# Editing a minibinder against a 2Fe-2S ferredoxin

The target is a 2Fe-2S ferredoxin from Euzebya.

Target sequence: MSADDETLTARARKARVDSMQRHVLVCTAGDCPSGEAVATAMKHGVALAGARDRIGVLETLCTSICKGDGATVVVYPEGTWYGSVDVELAERIVAEHLLDGQEISDEVFLRNPLGDPPSR

Starting binder sequence: SSELERKVELVAREALRRARAEGIPVSLEDLRILARDLLISSNGEEDPERLVNFFLMIVRAAHRRR

Here is the predicted structure of the unmutated complex.
């Protein structure tokens, strides 16, 4: 057992990686201003709710799904994909889906829940 | 600017008033910080009523999880 690696475990706990229950991925690649604004709004909503210890908003490279009038957003572990997300929809996703557990079904274009984790 | 700070106070105090009417505890200073960040991000162009509604939607949802 490495006795001198308390900095890694302590750093991981400060980053809250051991308490995350949901990850939200927002495509912000390229010059898509909607993605950056969407990610910012979602981070602010999570912070206001006091939920940064269990909901992580991550920015990712574009997967070529984004169609210019909104961002692509996916929520895990549910595998819920939202398309053409603007700031108002992003705010609703935080309040309704991330905090209240209720998907905005009319705005979902794909569901791909992740399978069981691999055996250890 | 003084125009930005006026909007920040309008949003924060209105959100506080509505949240308190519903029995939801919130910090006025936290509301100011977040309103300022959002208004700066929108170059001061966000409608204050829209921001108040967003804040209330969030704090209501967070309160229900209690």
């Amino acid at each position: 057992m490495s006795a001198d690696d308390e900095t890694l475990t302590a750093r991981a706990r400060k980053a809250r990686v051991d308490s995350m229950q949901r990850h939200v991925l927002v495509c912000t690649a390229g010059d898509c201003p909607s993605g950056e604004a969407v990610a910012t709004a979602m981070k602010h909503g999570v912070a206001l709710a006091g939920a940064r210890d269990r909901i992580g908003v991550l920015e990712t490279l574009c997967t070529s799904i984004c169609k210019g009038d909104g961002a692509t957003v996916v929520v895990y572990p549910e595998g819920t994909w939202y398309g053409s997300v603007d700031v108002e929809l992003a705010e609703r996703i935080v309040a309704e889906h991330l905090l209240d557990g209720q998907e905005i079904s009319d705005e979902v274009f794909l569901r791909n829940p992740l399978g069981d984790p691999p055996s250890r | 600017s003084s125009e930005l700070e006026r909007k920040v106070e309008l949003v924060a105090r209105e959100a506080l008033r509505r949240a308190r009417a519903e029995g939801i505890p919130v910090s006025l200073e936290d509301l100011r910080i977040l309103a300022r960040d959002l208004l700066i991000s929108s170059n001061g162009e966000e409608d204050p009523e829209r921001l108040v509604n967003f804040f209330l939607m969030i704090v209501r949802a967070a309160h229900r999880r209690r």

All structures and binding outcomes described here are computed predictions, not measurements.

## 1. S41→R

The starting design serves as the first baseline. Its S41, on helix 2, only grazes target T40, and the edit replaces it with a long, positively charged arginine.

The calculation rates the two designs about equally, so S41 stays. The arginine does settle against T40, but this added contact appears to be worth little.

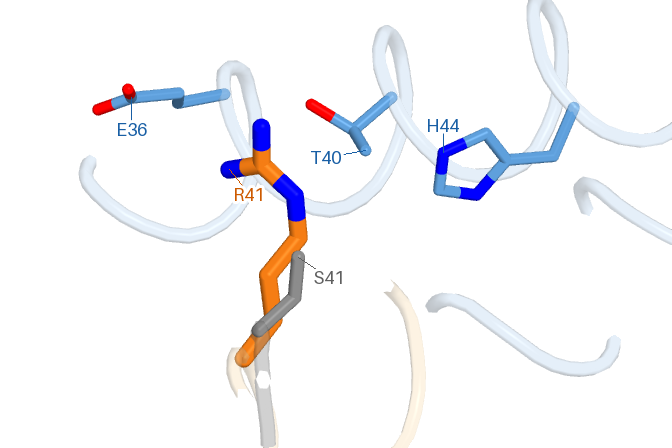
Close-up of S41→R with target E36, T40 and H44, showing the old side chain in gray, the new one in orange and target residues in blue. Each close-up shows one of several predicted models, with close polar atoms joined by dashes; the description keeps to bonds found in a majority of the models.

## 2. I58→P

Proline replaces binder I58, which extends from helix 3 into a largely nonpolar patch formed by target G45, L48, A49, V94, A95 and L99.

The variant underperforms by a wide margin in silico and cannot be placed reliably on the target. Proline lacks both isoleucine's reach and the backbone NH needed for helical hydrogen bonding, so it probably empties the patch and distorts the helix. The baseline keeps I58.

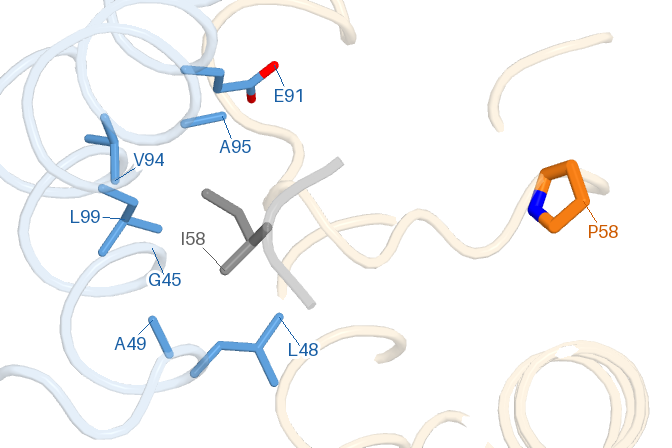
I58→P, with the variant laid onto the baseline's pose, beside target G45, L48, A49, V94, A95 and L99.

## 3. L10→A

Binder L10 lies on helix 1 and has no lasting contact with the target. The edit trims it to alanine.

The computed outcome is essentially unchanged, and L10 is retained. Alanine also stays clear of the target, which likely explains the tolerance. Elsewhere, binder L38 picks up target A41, while binder R65 leaves target L99 and approaches target R54, with no evident net effect.

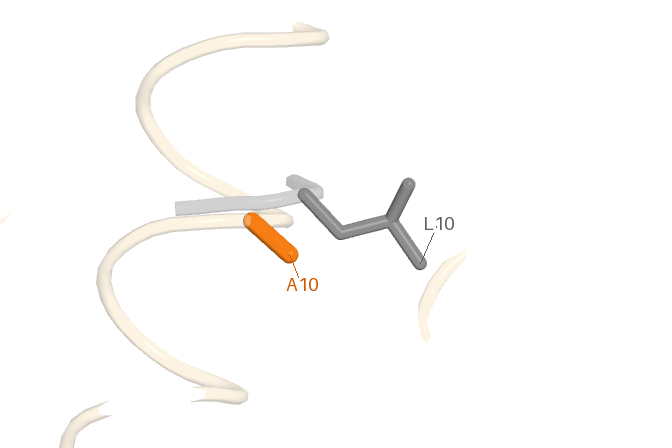
L10→A, with no target residue near enough to be drawn.

## 4. V59→L

On helix 3, binder V59 rests against target L48. Leucine keeps the position nonpolar while adding a carbon.

This variant outperforms the baseline in silico, and L59 is carried forward. It touches the same L48, so the contacts alone do not explain the gain. Leucine may fit more snugly, and it generally suits a helix better than valine, which branches close to the backbone.

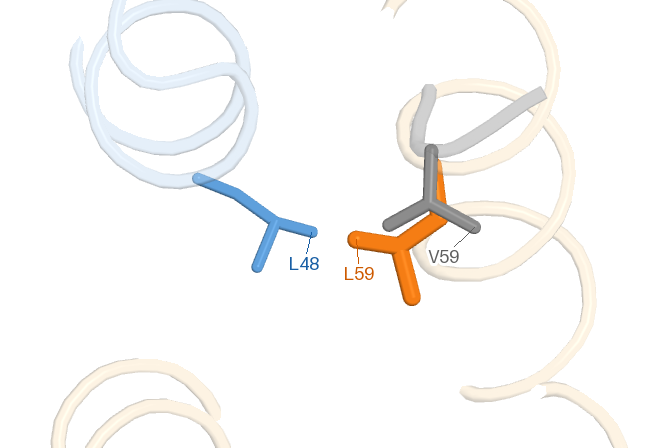
V59→L next to target L48.

## 5. F54→R

The ring of binder F54, on helix 3, lies against target G45 and E91. Here it is exchanged for arginine.

The calculation disfavors the edit and yields no dependable bound arrangement. Although arginine could in principle pair with E91, glycine's lack of a side chain leaves a surface at G45 that a flat, nonpolar ring probably covers better. F54 remains.

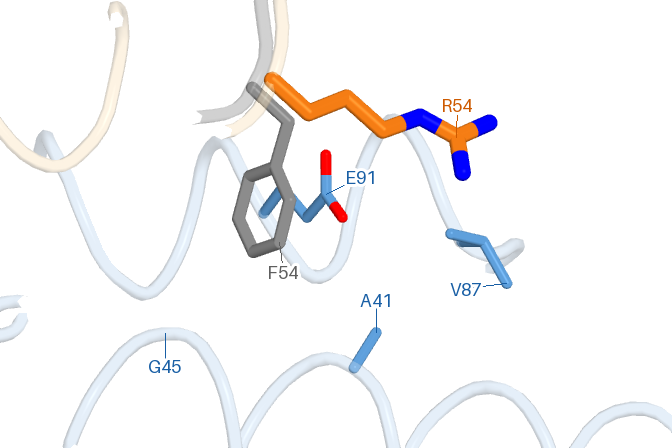
Binder F54→R with target A41, G45, V87 and E91.

## 6. R50→N

Binder R50, also on helix 3, forms a salt bridge with target E91 and leans on target E88. Asparagine is shorter and neutral.

In silico, the variant underperforms, so the baseline holds on to R50. The variant's position on the target is too uncertain to assign contacts. A likely cause is that asparagine has neither the charge nor the length to maintain the bridge.

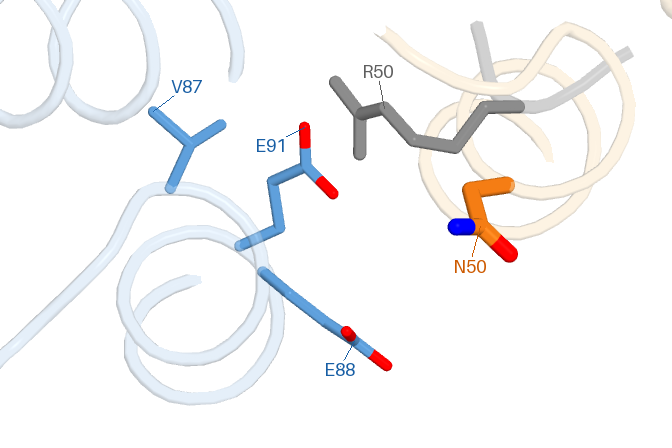
R50→N near target V87, E88 and E91.

## 7. R65→N

Near the end of helix 3, binder R65 hydrogen-bonds to the backbone of target L99 and sits close to the positive charge of target R54. The edit substitutes asparagine.

The calculation strongly favors this change, and N65 joins the baseline. Asparagine preserves the bond to the L99 backbone and adds a hydrogen bond to target D100. The gain plausibly reflects both the new bond and relief from repulsion between like charges, though this trial cannot separate the two.

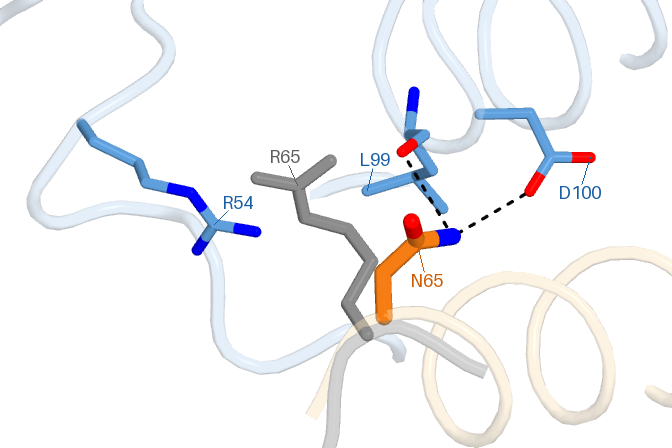
R65→N with target R54, L99 and D100.

## 8. F54→N

A small, polar asparagine takes the place of binder F54, whose ring contacts target G45 and E91.

The result underperforms the baseline in silico and is set aside. Asparagine touches E91 and hydrogen-bonds to it, but G45 is uncovered, and binder I58 loses contact with target L99. The new bond apparently cannot repay the lost packing.

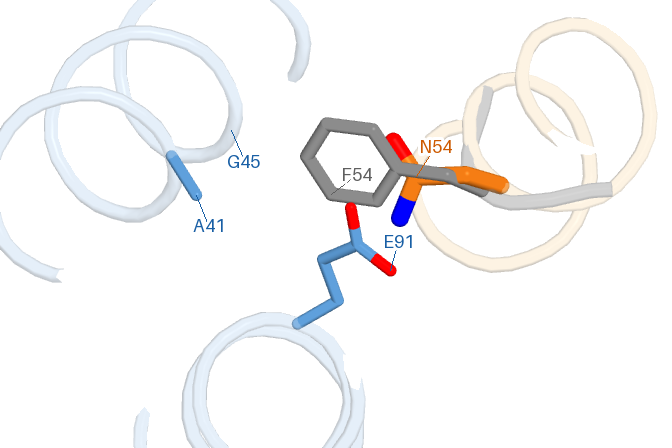
Binder F54→N beside target A41, G45 and E91.

## 9. R50→M

In the current baseline, binder R50 still forms its salt bridge with target E91. Methionine offers a long, flexible side chain without a charge.

The edit is heavily disfavored by the calculation, and no reliable docking emerges. Since neither polar asparagine nor long methionine can stand in for arginine, the positive charge facing E91 is probably what matters. R50 is kept.

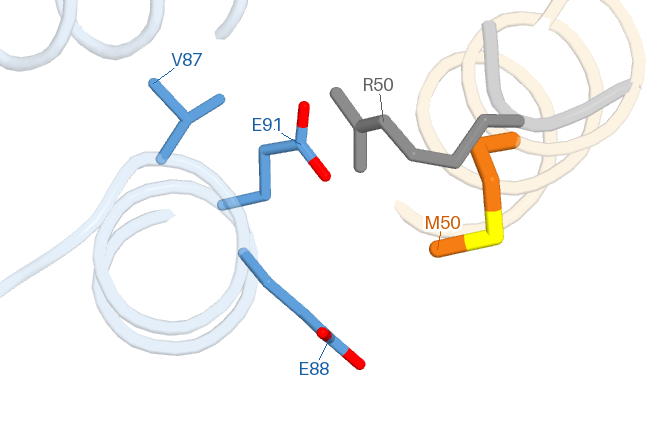
R50→M with target V87, E88 and E91.

## 10. F54→K

This edit puts a flexible, positively charged lysine where binder F54 meets target G45 and E91.

The variant underperforms severely in silico, leaving F54 in place. Lysine contacts target E88 and forms a salt bridge with E91, but it leaves G45, and binder R50 loses its own bridge to E91. Binder L38 also parts from target H44, and binder I58 from target A49. The lysine seems to compete for an acid that already has a partner, while giving up the ring's packing.

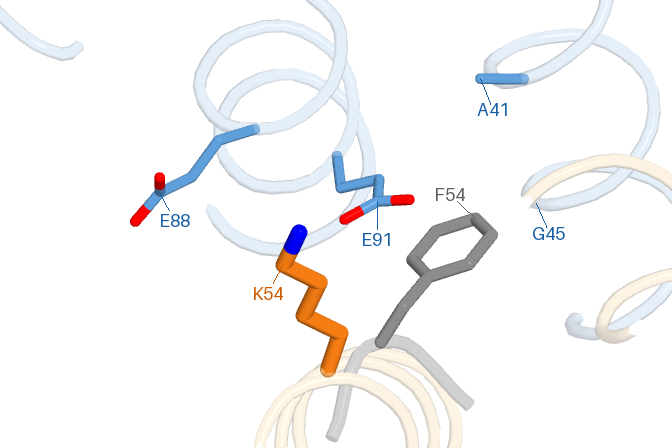
Binder F54→K among target A41, G45, E88 and E91.

## 11. R64→Y

Binder R64, on helix 3, makes a salt bridge with target D100. The edit introduces an uncharged, aromatic tyrosine.

By a large margin, the calculation disfavors it, and R64 stays. Tyrosine finds no stable partner on the target. Neighboring binder N65 now presses against D100 but loses its bond to the target L99 backbone, suggesting that the salt bridge also holds this end of the helix in position.

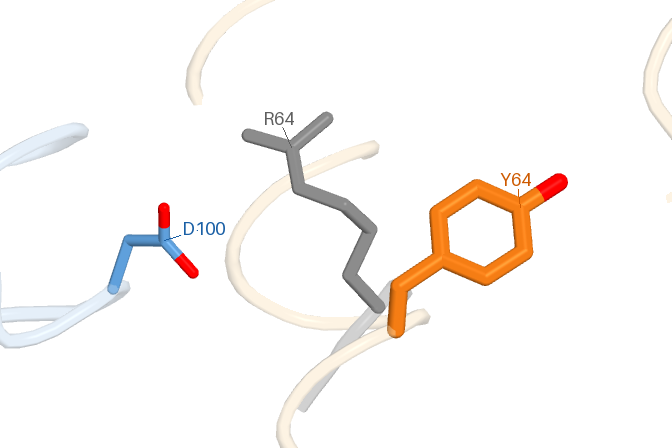
R64→Y near target D100.

## 12. L34→Y

On helix 2, binder L34 sits against target H44 and L48. Tyrosine brings a larger, aromatic side chain to the site.

The variant performs on a par with the baseline in silico and is not adopted. Tyrosine keeps leucine's partners and also reaches target A47, so covering more surface here does not seem sufficient to improve predicted binding.

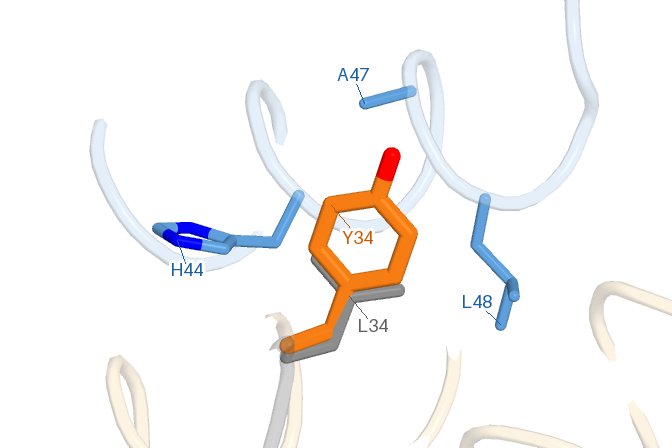
L34→Y with target H44, A47 and L48.

## 13. D37→Y

Binder D37, about a turn along helix 2 from L34, touches target H44 and hydrogen-bonds to it. It is changed to tyrosine.

The calculation strongly disfavors the variant, so D37 is retained. Tyrosine still touches H44, but the hydrogen bond is gone, and binder F54 loses contact with target G45. The bulky ring may disturb the fit nearby, with the missing bond possibly adding to the cost.

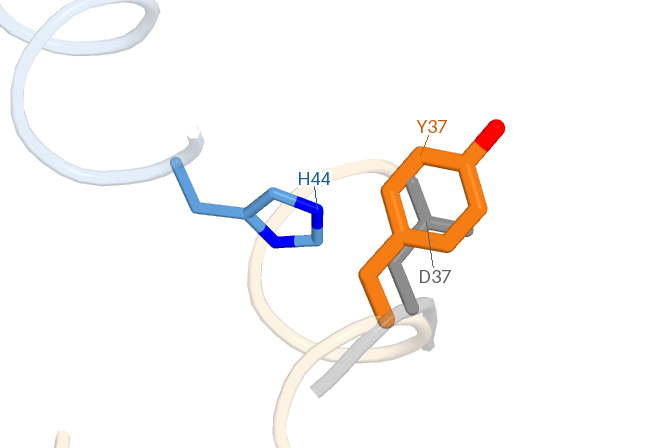
D37→Y beside target H44.

## 14. L34→H

Histidine, with its compact polar ring, replaces binder L34 where it meets target H44 and L48.

This design far outperforms the baseline in silico and takes its place. Binder H34 lies against target A47 and L48 and hydrogen-bonds to H44, while binder D37 gives up its own bond to that residue. Tyrosine also reached A47 without benefit, so the likelier source of the gain is a well-placed hydrogen bond from position 34.

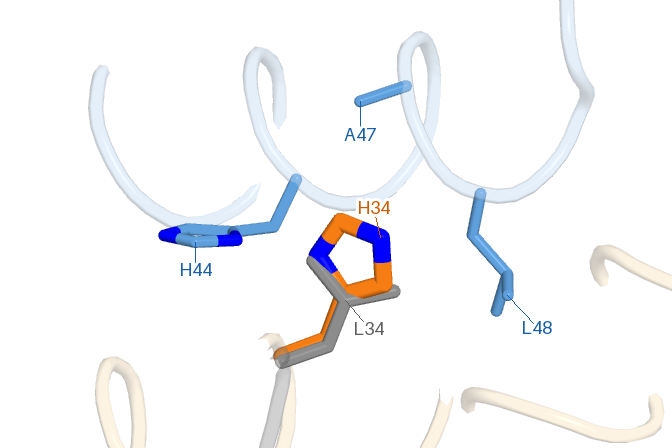
L34→H with target H44, A47 and L48.

## 15. F54→Y

The edit adds a hydroxyl to the ring of binder F54, which still rests on target G45 and E91.

The calculation shows no clear preference, and F54 remains. Tyrosine preserves those contacts and hydrogen-bonds to the backbone of target A41, while binder M57 loses touch with target R92. Keeping the aromatic ring probably accounts for the tolerance, with no net benefit from the hydroxyl.

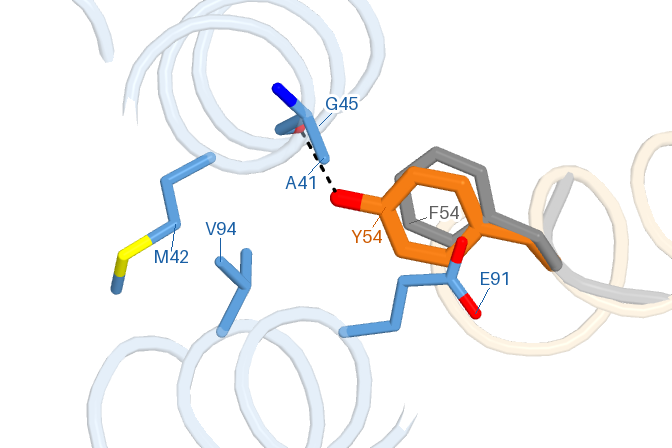
Binder F54→Y with target A41, M42, G45, E91 and V94.

## 16. D37→P

With H34 in the baseline, binder D37 touches target H44 without a hydrogen bond. The edit turns this helix 2 residue into proline.

The two designs come out about level in silico, so D37 stays. Proline maintains the H44 contact, and binder L38 gains one with target A41. Unlike tyrosine earlier, proline is compact and has no hydrogen bond to H44 to replace, which may explain the difference. The contacts do not reveal why the helix tolerates it.

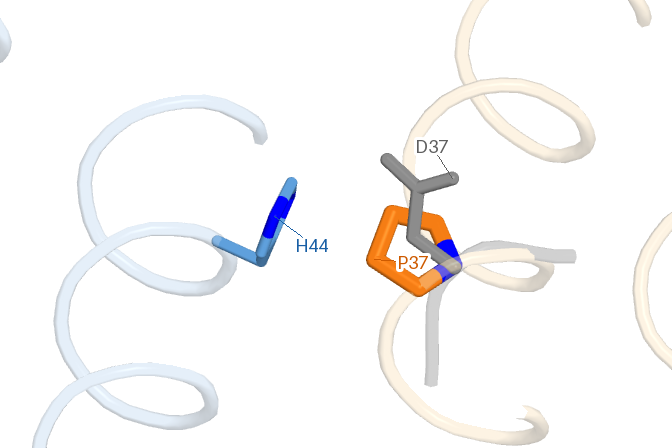
D37→P next to target H44.

## 17. F54→M

Methionine, nonpolar but flexible, is substituted for binder F54 at its contact with target G45 and E91.

The edit is disfavored by the calculation and is not kept. Methionine touches E91 but misses G45, and binder I58 separates from target L99, as it did with asparagine at position 54. Nonpolar character alone appears insufficient here, which points to the shape of the ring.

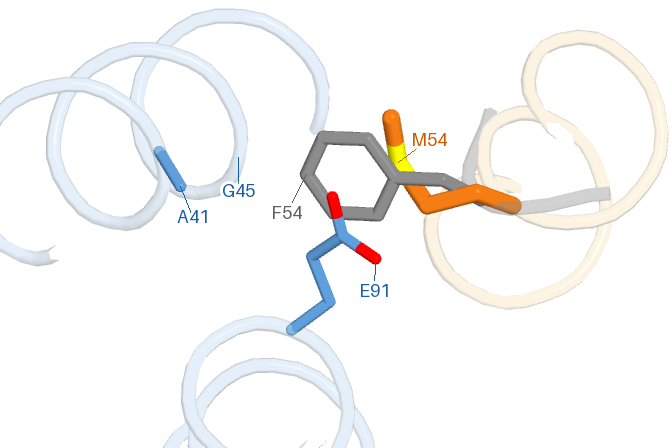
Binder F54→M near target A41, G45 and E91.

## The best design and what this target wants

The best design comes from trial 14 and carries V59→L/R65→N/L34→H. It greatly outperforms the starting design in silico, and its interface is predicted with confidence.

Final binder sequence: SSELERKVELVAREALRRARAEGIPVSLEDLRIHARDLLISSNGEEDPERLVNFFLMILRAAHRNR

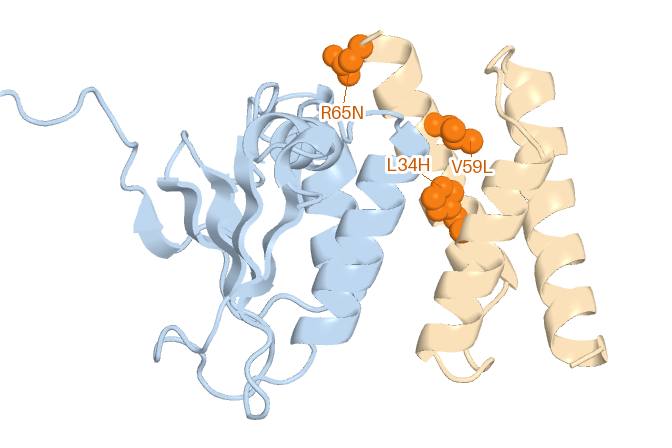
The whole final complex, with the target in pale blue, the binder in pale orange and side chains that differ from the start as orange spheres.

The predictions favor a nonpolar core supplied by binder helix 3. I58 fills the patch formed by target G45, L48, A49, V94, A95 and L99, and leucine is preferred to valine at binder position 59, against L48. Binder F55, M57, A61 and A62 surround this core but were not varied. Binder position 54 does best with an aromatic ring over target G45, either phenylalanine or tyrosine.

Around the core, the calculation favors specific polar partners. Binder R50 and R64 supply positive charges for target E91 and D100, respectively. At binder position 65, close to target R54, a neutral asparagine that bonds to the L99 backbone and D100 is much preferred to arginine. On helix 2, histidine at position 34 combines packing with a hydrogen bond to target H44.

The predictions argue against proline at binder position 58, loss of the ring at 54, loss of the charge at 50 or 64, and a bulky ring at 37. Extra contact alone, as with arginine at 41 or tyrosine at 34, need not improve predicted binding, so each new interaction is best weighed against what the edit disturbs elsewhere.